# Designing a minibinder against a DUF2764 domain-containing protein

The site on this DUF2764 domain-containing protein from Planctomycetota poses a mixed chemical problem. Its largely helical surface sets hydrophobic side chains among charged ones, especially arginines, so a binder must cover nonpolar surface while accommodating the polar groups beside it.

Target sequence: MRDQYYYVITSLPYISLSEGSHIGRDDFLASCKNYLKRTDFEMLGSVSLFYAEEGDMPPGVIRRFFRWERGVRNVLVRLRTKSLGRESDELIRDEMVDHSQVILAEEAFNANSPLMAEEILNKARWRYLDELEFGHYFDIERLIVYFVKLQILERISSFDVEEGRERLNAIISQGAPDTD

Starting 69-residue binder: MSDKEKMKLIIKALEKLANSEKIDEGLILILLEELWNLMKKNGINTKKVVIKGKDGEDFFPLNIIFEII

Modelled complex:
Amino acid sequence: MRDQYYYVITSLPYISLSEGSHIGRDDFLASCKNYLKRTDFEMLGSVSLFYAEEGDMPPGVIRRFFRWERGVRNVLVRLRTKSLGRESDELIRDEMVDHSQVILAEEAFNANSPLMAEEILNKARWRYLDELEFGHYFDIERLIVYFVKLQILERISSFDVEEGRERLNAIISQGAPDTD
Amino acid sequence: MSDKEKMKLIIKALEKLANSEKIDEGLILILLEELWNLMKKNGINTKKVVIKGKDGEDFFPLNIIFEII
Repeated sequence: MRDQYYYVITSLPYISLSEGSHIGRDDFLASCKNYLKRTDFEMLGSVSLFYAEEGDMPPGVIRRFFRWERGVRNVLVRLRTKSLGRESDELIRDEMVDHSQVILAEEAFNANSPLMAEEILNKARWRYLDELEFGHYFDIERLIVYFVKLQILERISSFDVEEGRERLNAIISQGAPDTD
Repeated sequence: MSDKEKMKLIIKALEKLANSEKIDEGLILILLEELWNLMKKNGINTKKVVIKGKDGEDFFPLNIIFEII
């Protein structure tokens, strides 16, 4: 039986892709700390949008999200490998990939630019999280979905075009000929 | 600076960033965006660019976690 976290969940600010969030990861975790039992809080704090390690994840929404994300990524890798004129090492012994994931990967692969591809992927990640959230109203899984959504917003905010342009100009200046 | 020279510098920077201990995905994506624009301006197929990551593996810039296994 899972604990029900009515107070913390009803106290969370609304977040969306269009409006973003007024709280960050640290504020979110701080607001959860005193209301969650220790094991649930420890699990929540370990949740990541992307996993670098291939460790066991707890069953539930985070494992489903990771599998869905890996499926999309695998199709993108194959599309890029094919476009480079490289054959897949072998006919793919993939985990089953849903048709919707193939369509998503194709849309991202054929996007007008890398930033547009990222936007497509983040919208799909958000929609899939909404799907995973169904049936989870006041349990730890609801908090996990919220935290992954915050990390998507965190990721989007890291794409600072103005700062990136400044860094690009610095890179170009360092490579310029001495004679200018 | 010629567009060709700019593209070479951007590719070199991307490979350096892809091989760093901490991956700055935001900067990588912005540099990819600029490279994409320069390549399109010059009629170069953007899907044929390869950026090498750690251990010489291809780096996939569309935010599939840096894992080409």

All structures and binding effects described here are computed, and none has been measured. Each mutant is made from the best design so far and compared with it. Replacements are always in the binder, while three-letter residue names refer to the target unless marked as the binder's.

## 1. K47A and I64V

Both replacements lie in loops. Binder Lys47 rests against Phe109 and hydrogen-bonds through its backbone to Ser83, while binder Ile64 has no lasting contact. The pair seems to hurt predicted binding and is dropped. The mutant cannot be placed reliably on the target, so its contacts offer no explanation.

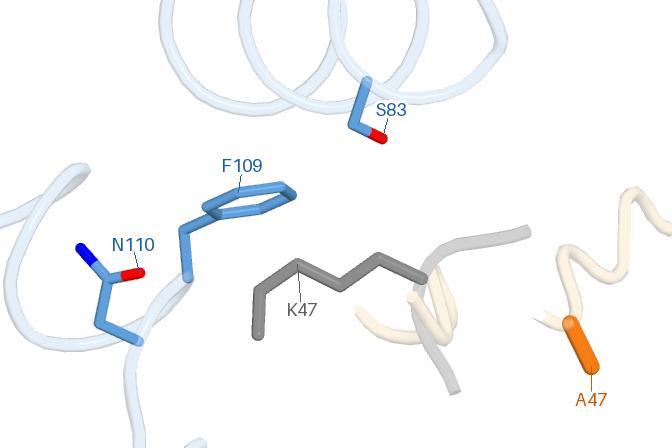
K47A, laid onto the earlier design's pose near Ser83, Phe109 and Asn110, with the old side chain gray, the new one orange and target residues blue. Throughout, dashed lines are the polar contacts of just the one model drawn; the text counts only contacts that most of the models share.

## 2. K6Y and F59M

Binder Lys6, in helix 1, grazes Ile172, and binder Phe59 is a loop residue without a regular partner. The prediction is neutral, and neither replacement is kept. The tyrosine meets Leu168 and the binder repositions, but the added contacts bring no net benefit.

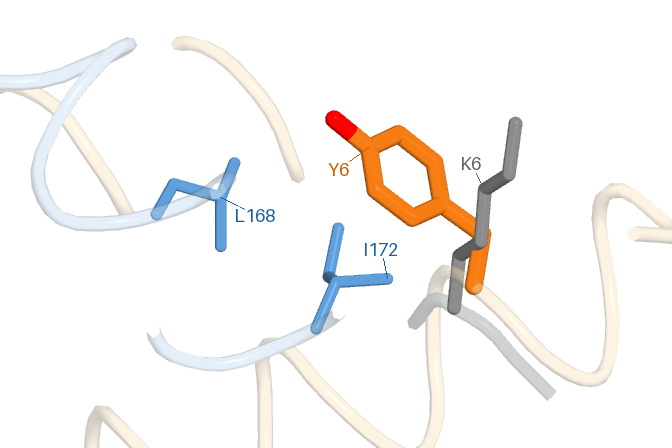
K6Y with target Leu168 and Ile172.

## 3. L27F and F66G

Binder Leu27, in helix 2, leans on Arg167, while binder Phe66, in a loop, makes no consistent contact. Together the replacements increase predicted affinity, and both carry forward. The phenylalanine spans Gly164, Arg167 and Ile171, and binder Lys40 gains a hydrogen bond to the Asn112 backbone. A flat ring plausibly suits the space beside a glycine, though F66G may also contribute.

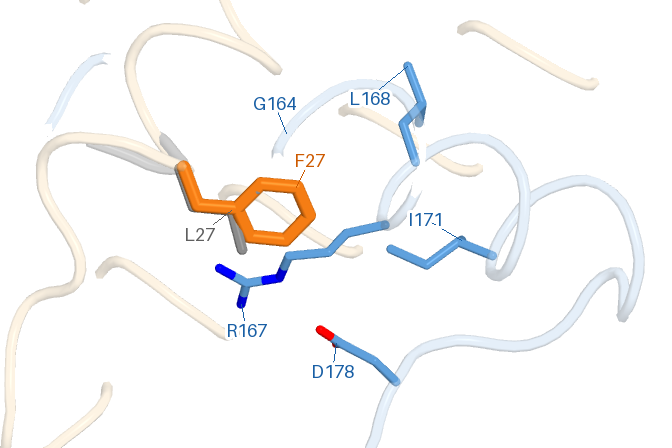
L27F with target Gly164, Arg167, Leu168 and Ile171.

## 4. E33N and N63D

Binder Glu33, in helix 2, hydrogen-bonds to Ser113 and the Leu115 backbone, and also lies against Leu115. Binder Asn63, in a loop, touches Arg73. The result is a predicted loss, so both are discarded. The new asparagine preserves the hydrogen bonds and the aspartate pairs with Arg80, but binder loop contacts with Arg80, Val77 and Phe50 disappear. Either that rearrangement or the missing charge at position 33 could be responsible.

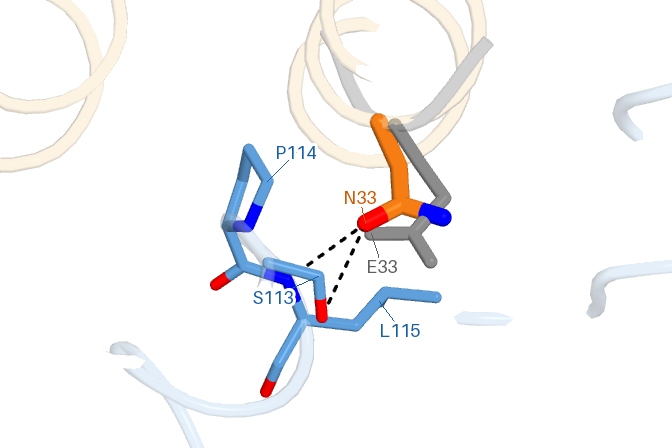
E33N with target Ser113, Pro114 and Leu115.

## 5. E33M and K40H

These helix 2 replacements affect binder Glu33, bonded to Ser113 and Leu115, and binder Lys40, bonded to the Asn112 backbone. They appear to weaken modelled binding and are not retained. Methionine covers Ser113 through Leu115 without hydrogen bonding, and histidine finds no stable partner. Losing the polar anchors probably outweighs the packing.

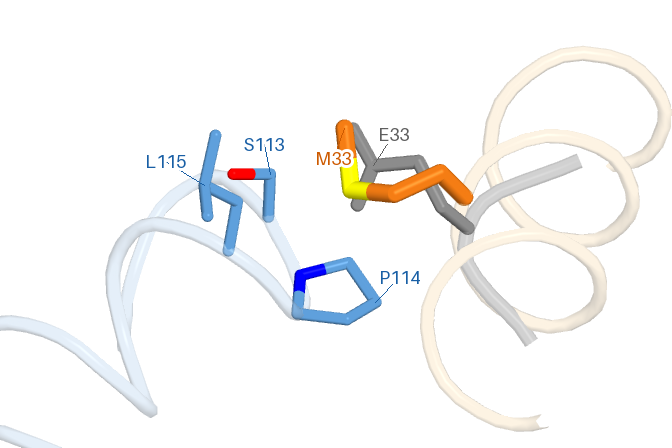
E33M with target Ser113, Pro114 and Leu115.

## 6. L29M and I69Q

Binder Leu29, in helix 2, sits among Pro114, Leu115, Glu118 and Phe159. The binder's terminal Ile69 has no settled contact. The computed verdict is favorable, and both join the best design so far. Methionine keeps the same neighbors, glutamine brushes Arg86, and binder Ile30 gains contact with Phe159. A flexible, unbranched chain may fit this patch better, but the contacts do not settle the cause.

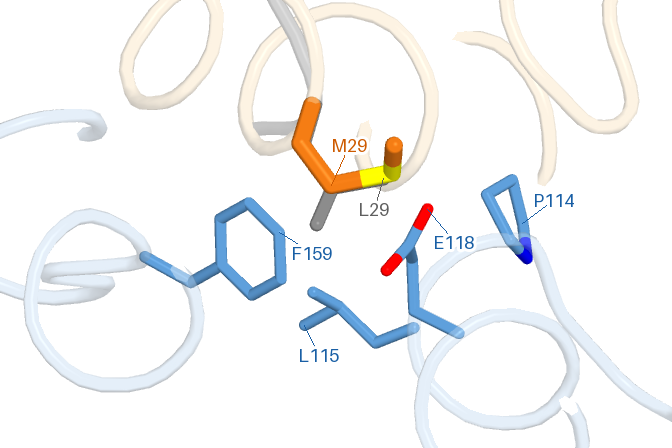
L29M with target Pro114, Leu115, Glu118 and Phe159.

## 7. F27Y and E33L

Binder Phe27 covers Gly164, Arg167 and Ile171, while binder Glu33 bonds to Ser113 and Leu115. The change lowers expected affinity and is set aside. Tyrosine loses Ile171, and leucine touches Pro114 and Leu115 with no hydrogen bonds. Each gives up an interaction, so either could account for the decline.

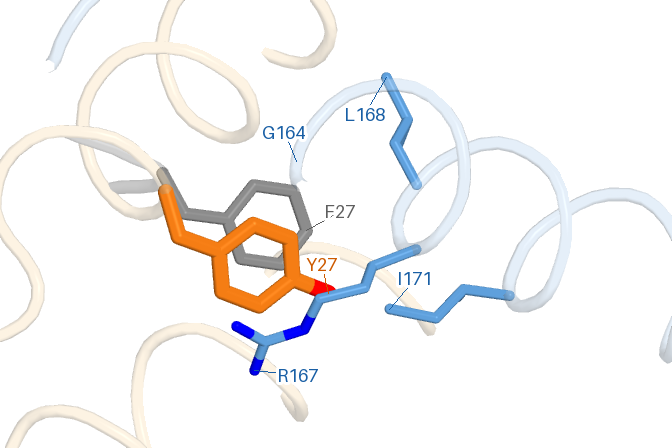
F27Y with target Gly164, Arg167, Leu168 and Ile171.

## 8. E33I and L62K

Binder Glu33 again starts with its bonds to Ser113 and Leu115, and binder Leu62, in a loop, skims Leu76 and Ala117. Predicted binding falls far below the best design so far, which stands. Lysine reaches the Phe109 backbone, but isoleucine hardly meets Pro114 and Leu115, and binder Met29 loses Leu115. A nonpolar, beta-branched residue likely suits position 33 poorly, although the lysine may share the blame.

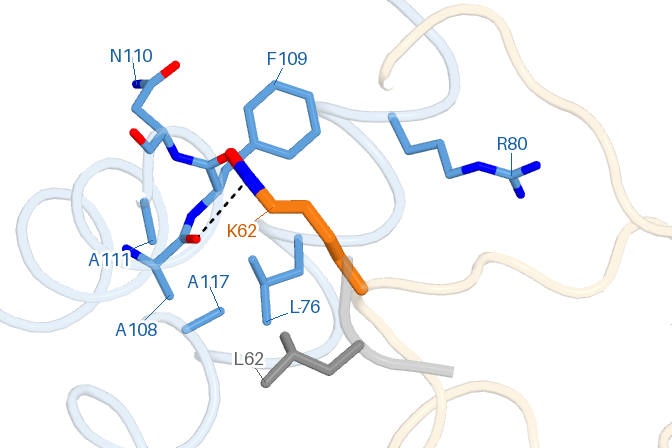
L62K with target Leu76, Arg80, Phe109 and Ala117.

## 9. I30R and P61Y

Binder Ile30, in helix 2, nestles against Phe159, Asp160, Val161 and Gly164. Binder Pro61, in a loop, has no persistent contact. The pair seems to damage predicted binding severely and is dropped. Arginine hydrogen-bonds to the Phe159 and Asp160 backbone, while tyrosine stays unengaged. The binder moves, losing its Leu31 contact with Leu168 and its Glu34 salt bridge to Arg165. A long, charged chain may disrupt this snug fit.

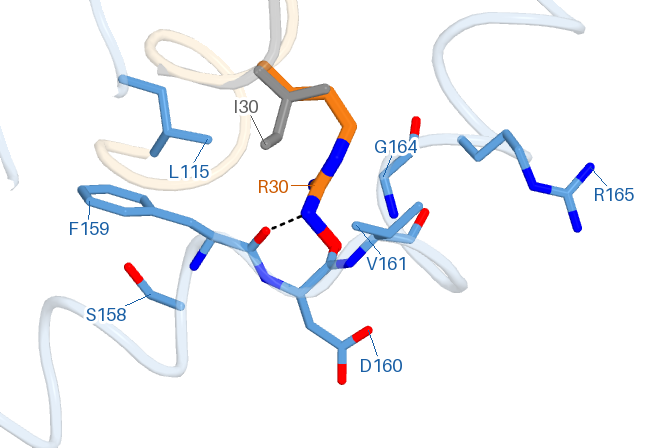
I30R with target Phe159, Asp160, Val161, Gly164 and Arg165.

## 10. G26H and I30R

Binder Gly26, in helix 2, lightly touches Ser158 and Phe159, beside the patch held by binder Ile30. The prediction is strongly unfavorable, and neither is kept. Histidine makes fuller contact with Ser158 and Phe159, but arginine brings positive charge near Arg165, and binder contacts with Ile172 and Leu168 are lost. I30R is common to this loss and the previous one, making it the likelier cause.

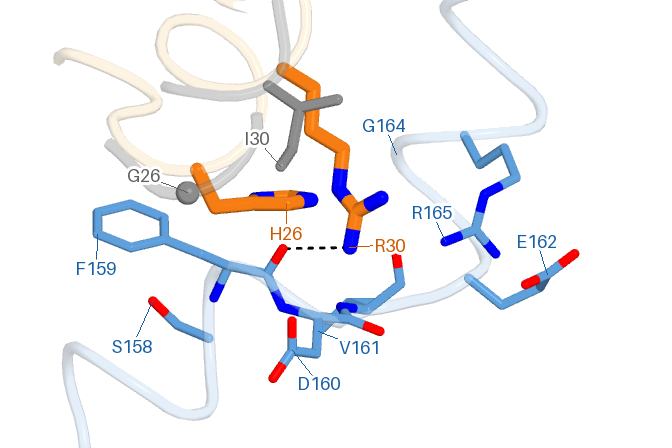
I30R and G26H with target Ser158, Phe159, Val161, Gly164 and Arg165.

## 11. A13L and W36Y

Binder Ala13, in helix 1, only just reaches Ile171. Binder Trp36, in helix 2, lies over Asn112, Ser113 and Pro114. The replacements raise modelled affinity, and both carry forward. Leucine now rests against Ile171, while tyrosine retains only Pro114. Closing a hydrophobic gap is a plausible reason, though the smaller ring may help too.

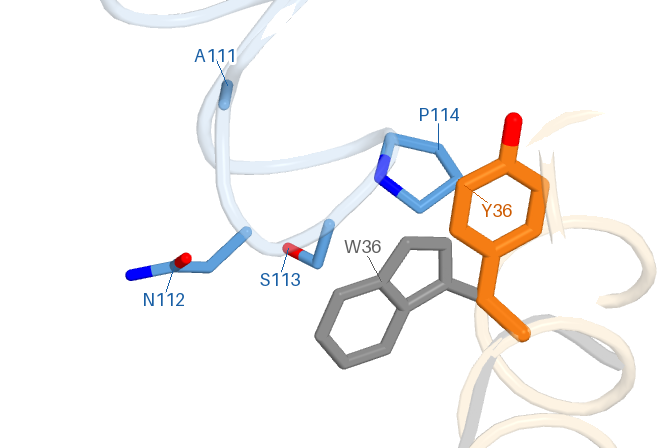
W36Y with target Asn112, Ser113 and Pro114.

## 12. I30L and L31G

Binder Ile30 contacts Phe159 through Val161 and Gly164, and its neighbor, binder Leu31, contacts Leu168. The result is a large predicted loss, so both are discarded. The new leucine keeps only Val161 and Gly164, glycine scarcely reaches Leu168, and binder Ile10 also loses Leu168. Thinner packing probably matters, and glycine may destabilize helix 2.

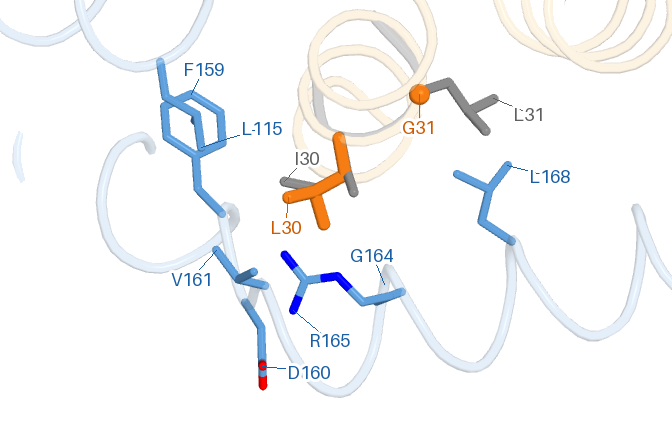
I30L and L31G with target Phe159, Val161, Gly164 and Leu168.

## 13. L32F and K47D

Binder Leu32, in helix 2, touches Pro114, and binder Lys47 engages Ser83 and Phe109. The pair seems to matter little for predicted binding and is not adopted. Phenylalanine retains Pro114, and the binder settles differently, with the new aspartate forming a salt bridge to Arg80. That pairing may compensate for the lysine's lost contacts.

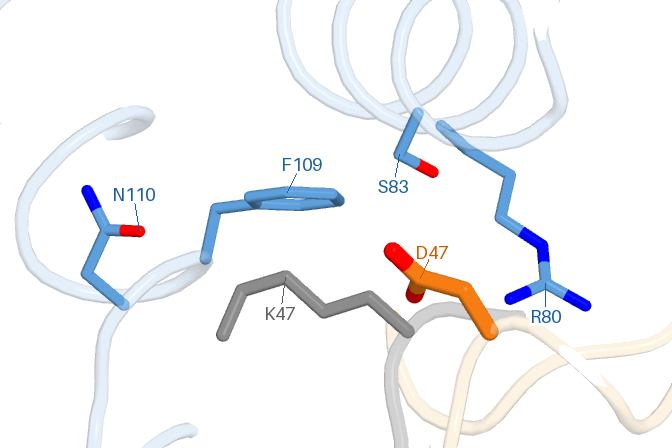
K47D with target Arg80, Ser83 and Phe109.

## 14. E34Y and I65V

Binder Glu34, in helix 2, lies against Leu168 and forms a salt bridge with Arg165. Binder Ile65, in a loop, has no dependable contact at this stage. The computed call is unfavorable, and neither is kept. Valine reaches Arg80, but tyrosine retains only Leu168. The missing salt bridge is the likely cost.

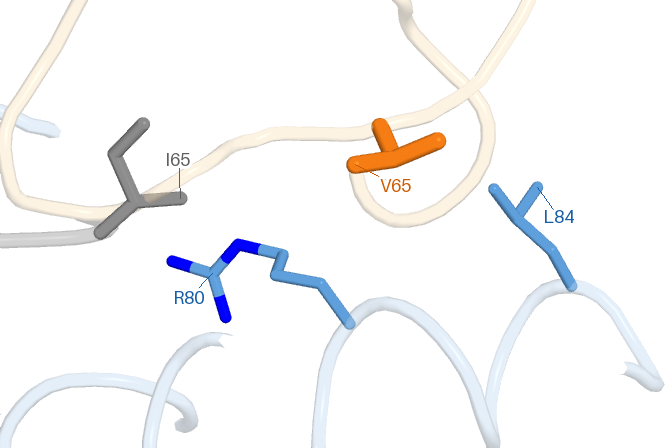
I65V with target Arg80 and Leu84, the old binder laid onto the new pose.

## 15. I44E and K47Y

Binder Ile44, in a loop, lacks a regular partner, while binder Lys47 meets Ser83 and Phe109. The change decreases predicted affinity and is dropped. Neither new residue holds on to the target, and the binder shifts, losing its Lys40 bond to Asn112 and its Asp58 salt bridge to Arg86. Unlike aspartate, tyrosine offers no substitute contact at position 47, which may explain the loss.

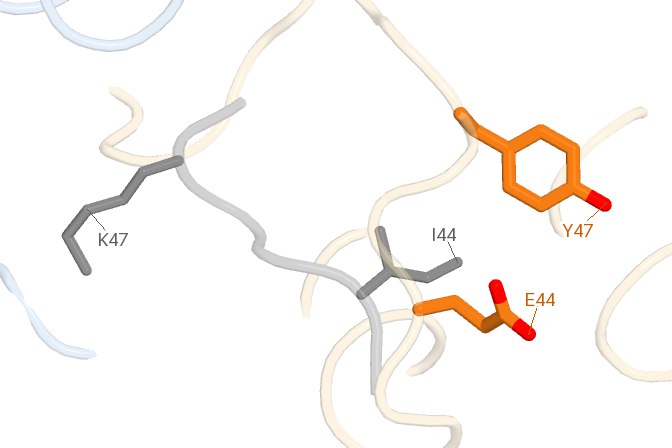
K47Y and I44E, the old binder laid onto the new pose, with no target residue close enough to draw.

## 16. K6L and V50E

Binder Lys6 now rests on Ile172, and binder Val50, in a loop, on Leu84. Predicted binding is on a par with the best design so far, which stays unchanged. Both contacts survive, and the glutamate pairs with Arg86 while binder Asp58 switches from Arg86 to Arg80. These exchanges seem to balance out.

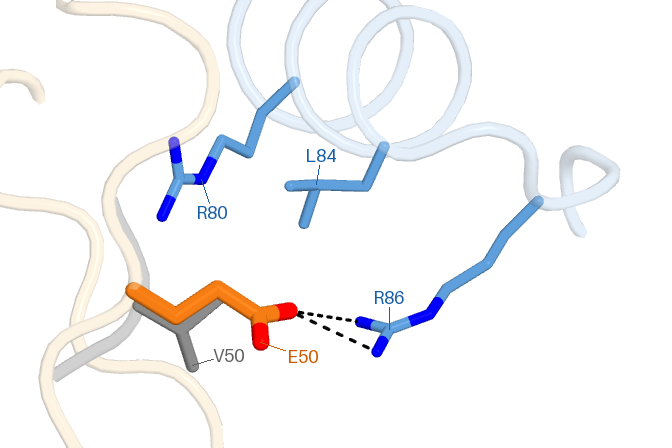
V50E with target Arg80, Leu84 and Arg86.

## The final design

The best design overall is mutant 11, carrying A13L, L27F, L29M, W36Y, F66G and I69Q. It is predicted to bind far better than the starting design, and its interface is modelled with confidence.

Final sequence: MSDKEKMKLIIKLLEKLANSEKIDEGFIMILLEELYNLMKKNGINTKKVVIKGKDGEDFFPLNIIGEIQ

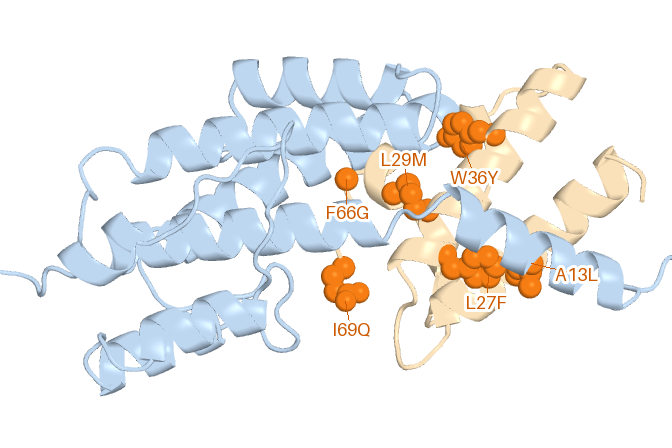
The final complex, with the target pale blue, the binder pale orange and side chains that differ from the start as orange spheres.

## What this target wants from a binder

Replacements came in pairs, so individual preferences remain inferences. The predictions favor hydrophobic coverage from both binder helices: leucine at 13 and phenylalanine at 27 against Ile171, methionine at 29 between Leu115 and Phe159, isoleucine at 30 beside Val161 and Gly164, leucine at 31 on Leu168, and tyrosine at 36 on Pro114.

They also favor keeping the polar anchors: glutamate at 33 for Ser113 and the Leu115 backbone, glutamate at 34 for Arg165, and lysine at 40 for the Asn112 backbone. Binder Asp24, Glu25 and Asp58 pair with Arg167, Arg155 and Arg86, but are untested. Position 47 appears to need a target contact, whether from lysine or aspartate, while position 6 is more tolerant.

The predictions argue most strongly against arginine at 30, nonpolar residues at 33, and I30L combined with L31G. They give no sign that extra salt bridges from the loops are enough to improve binding.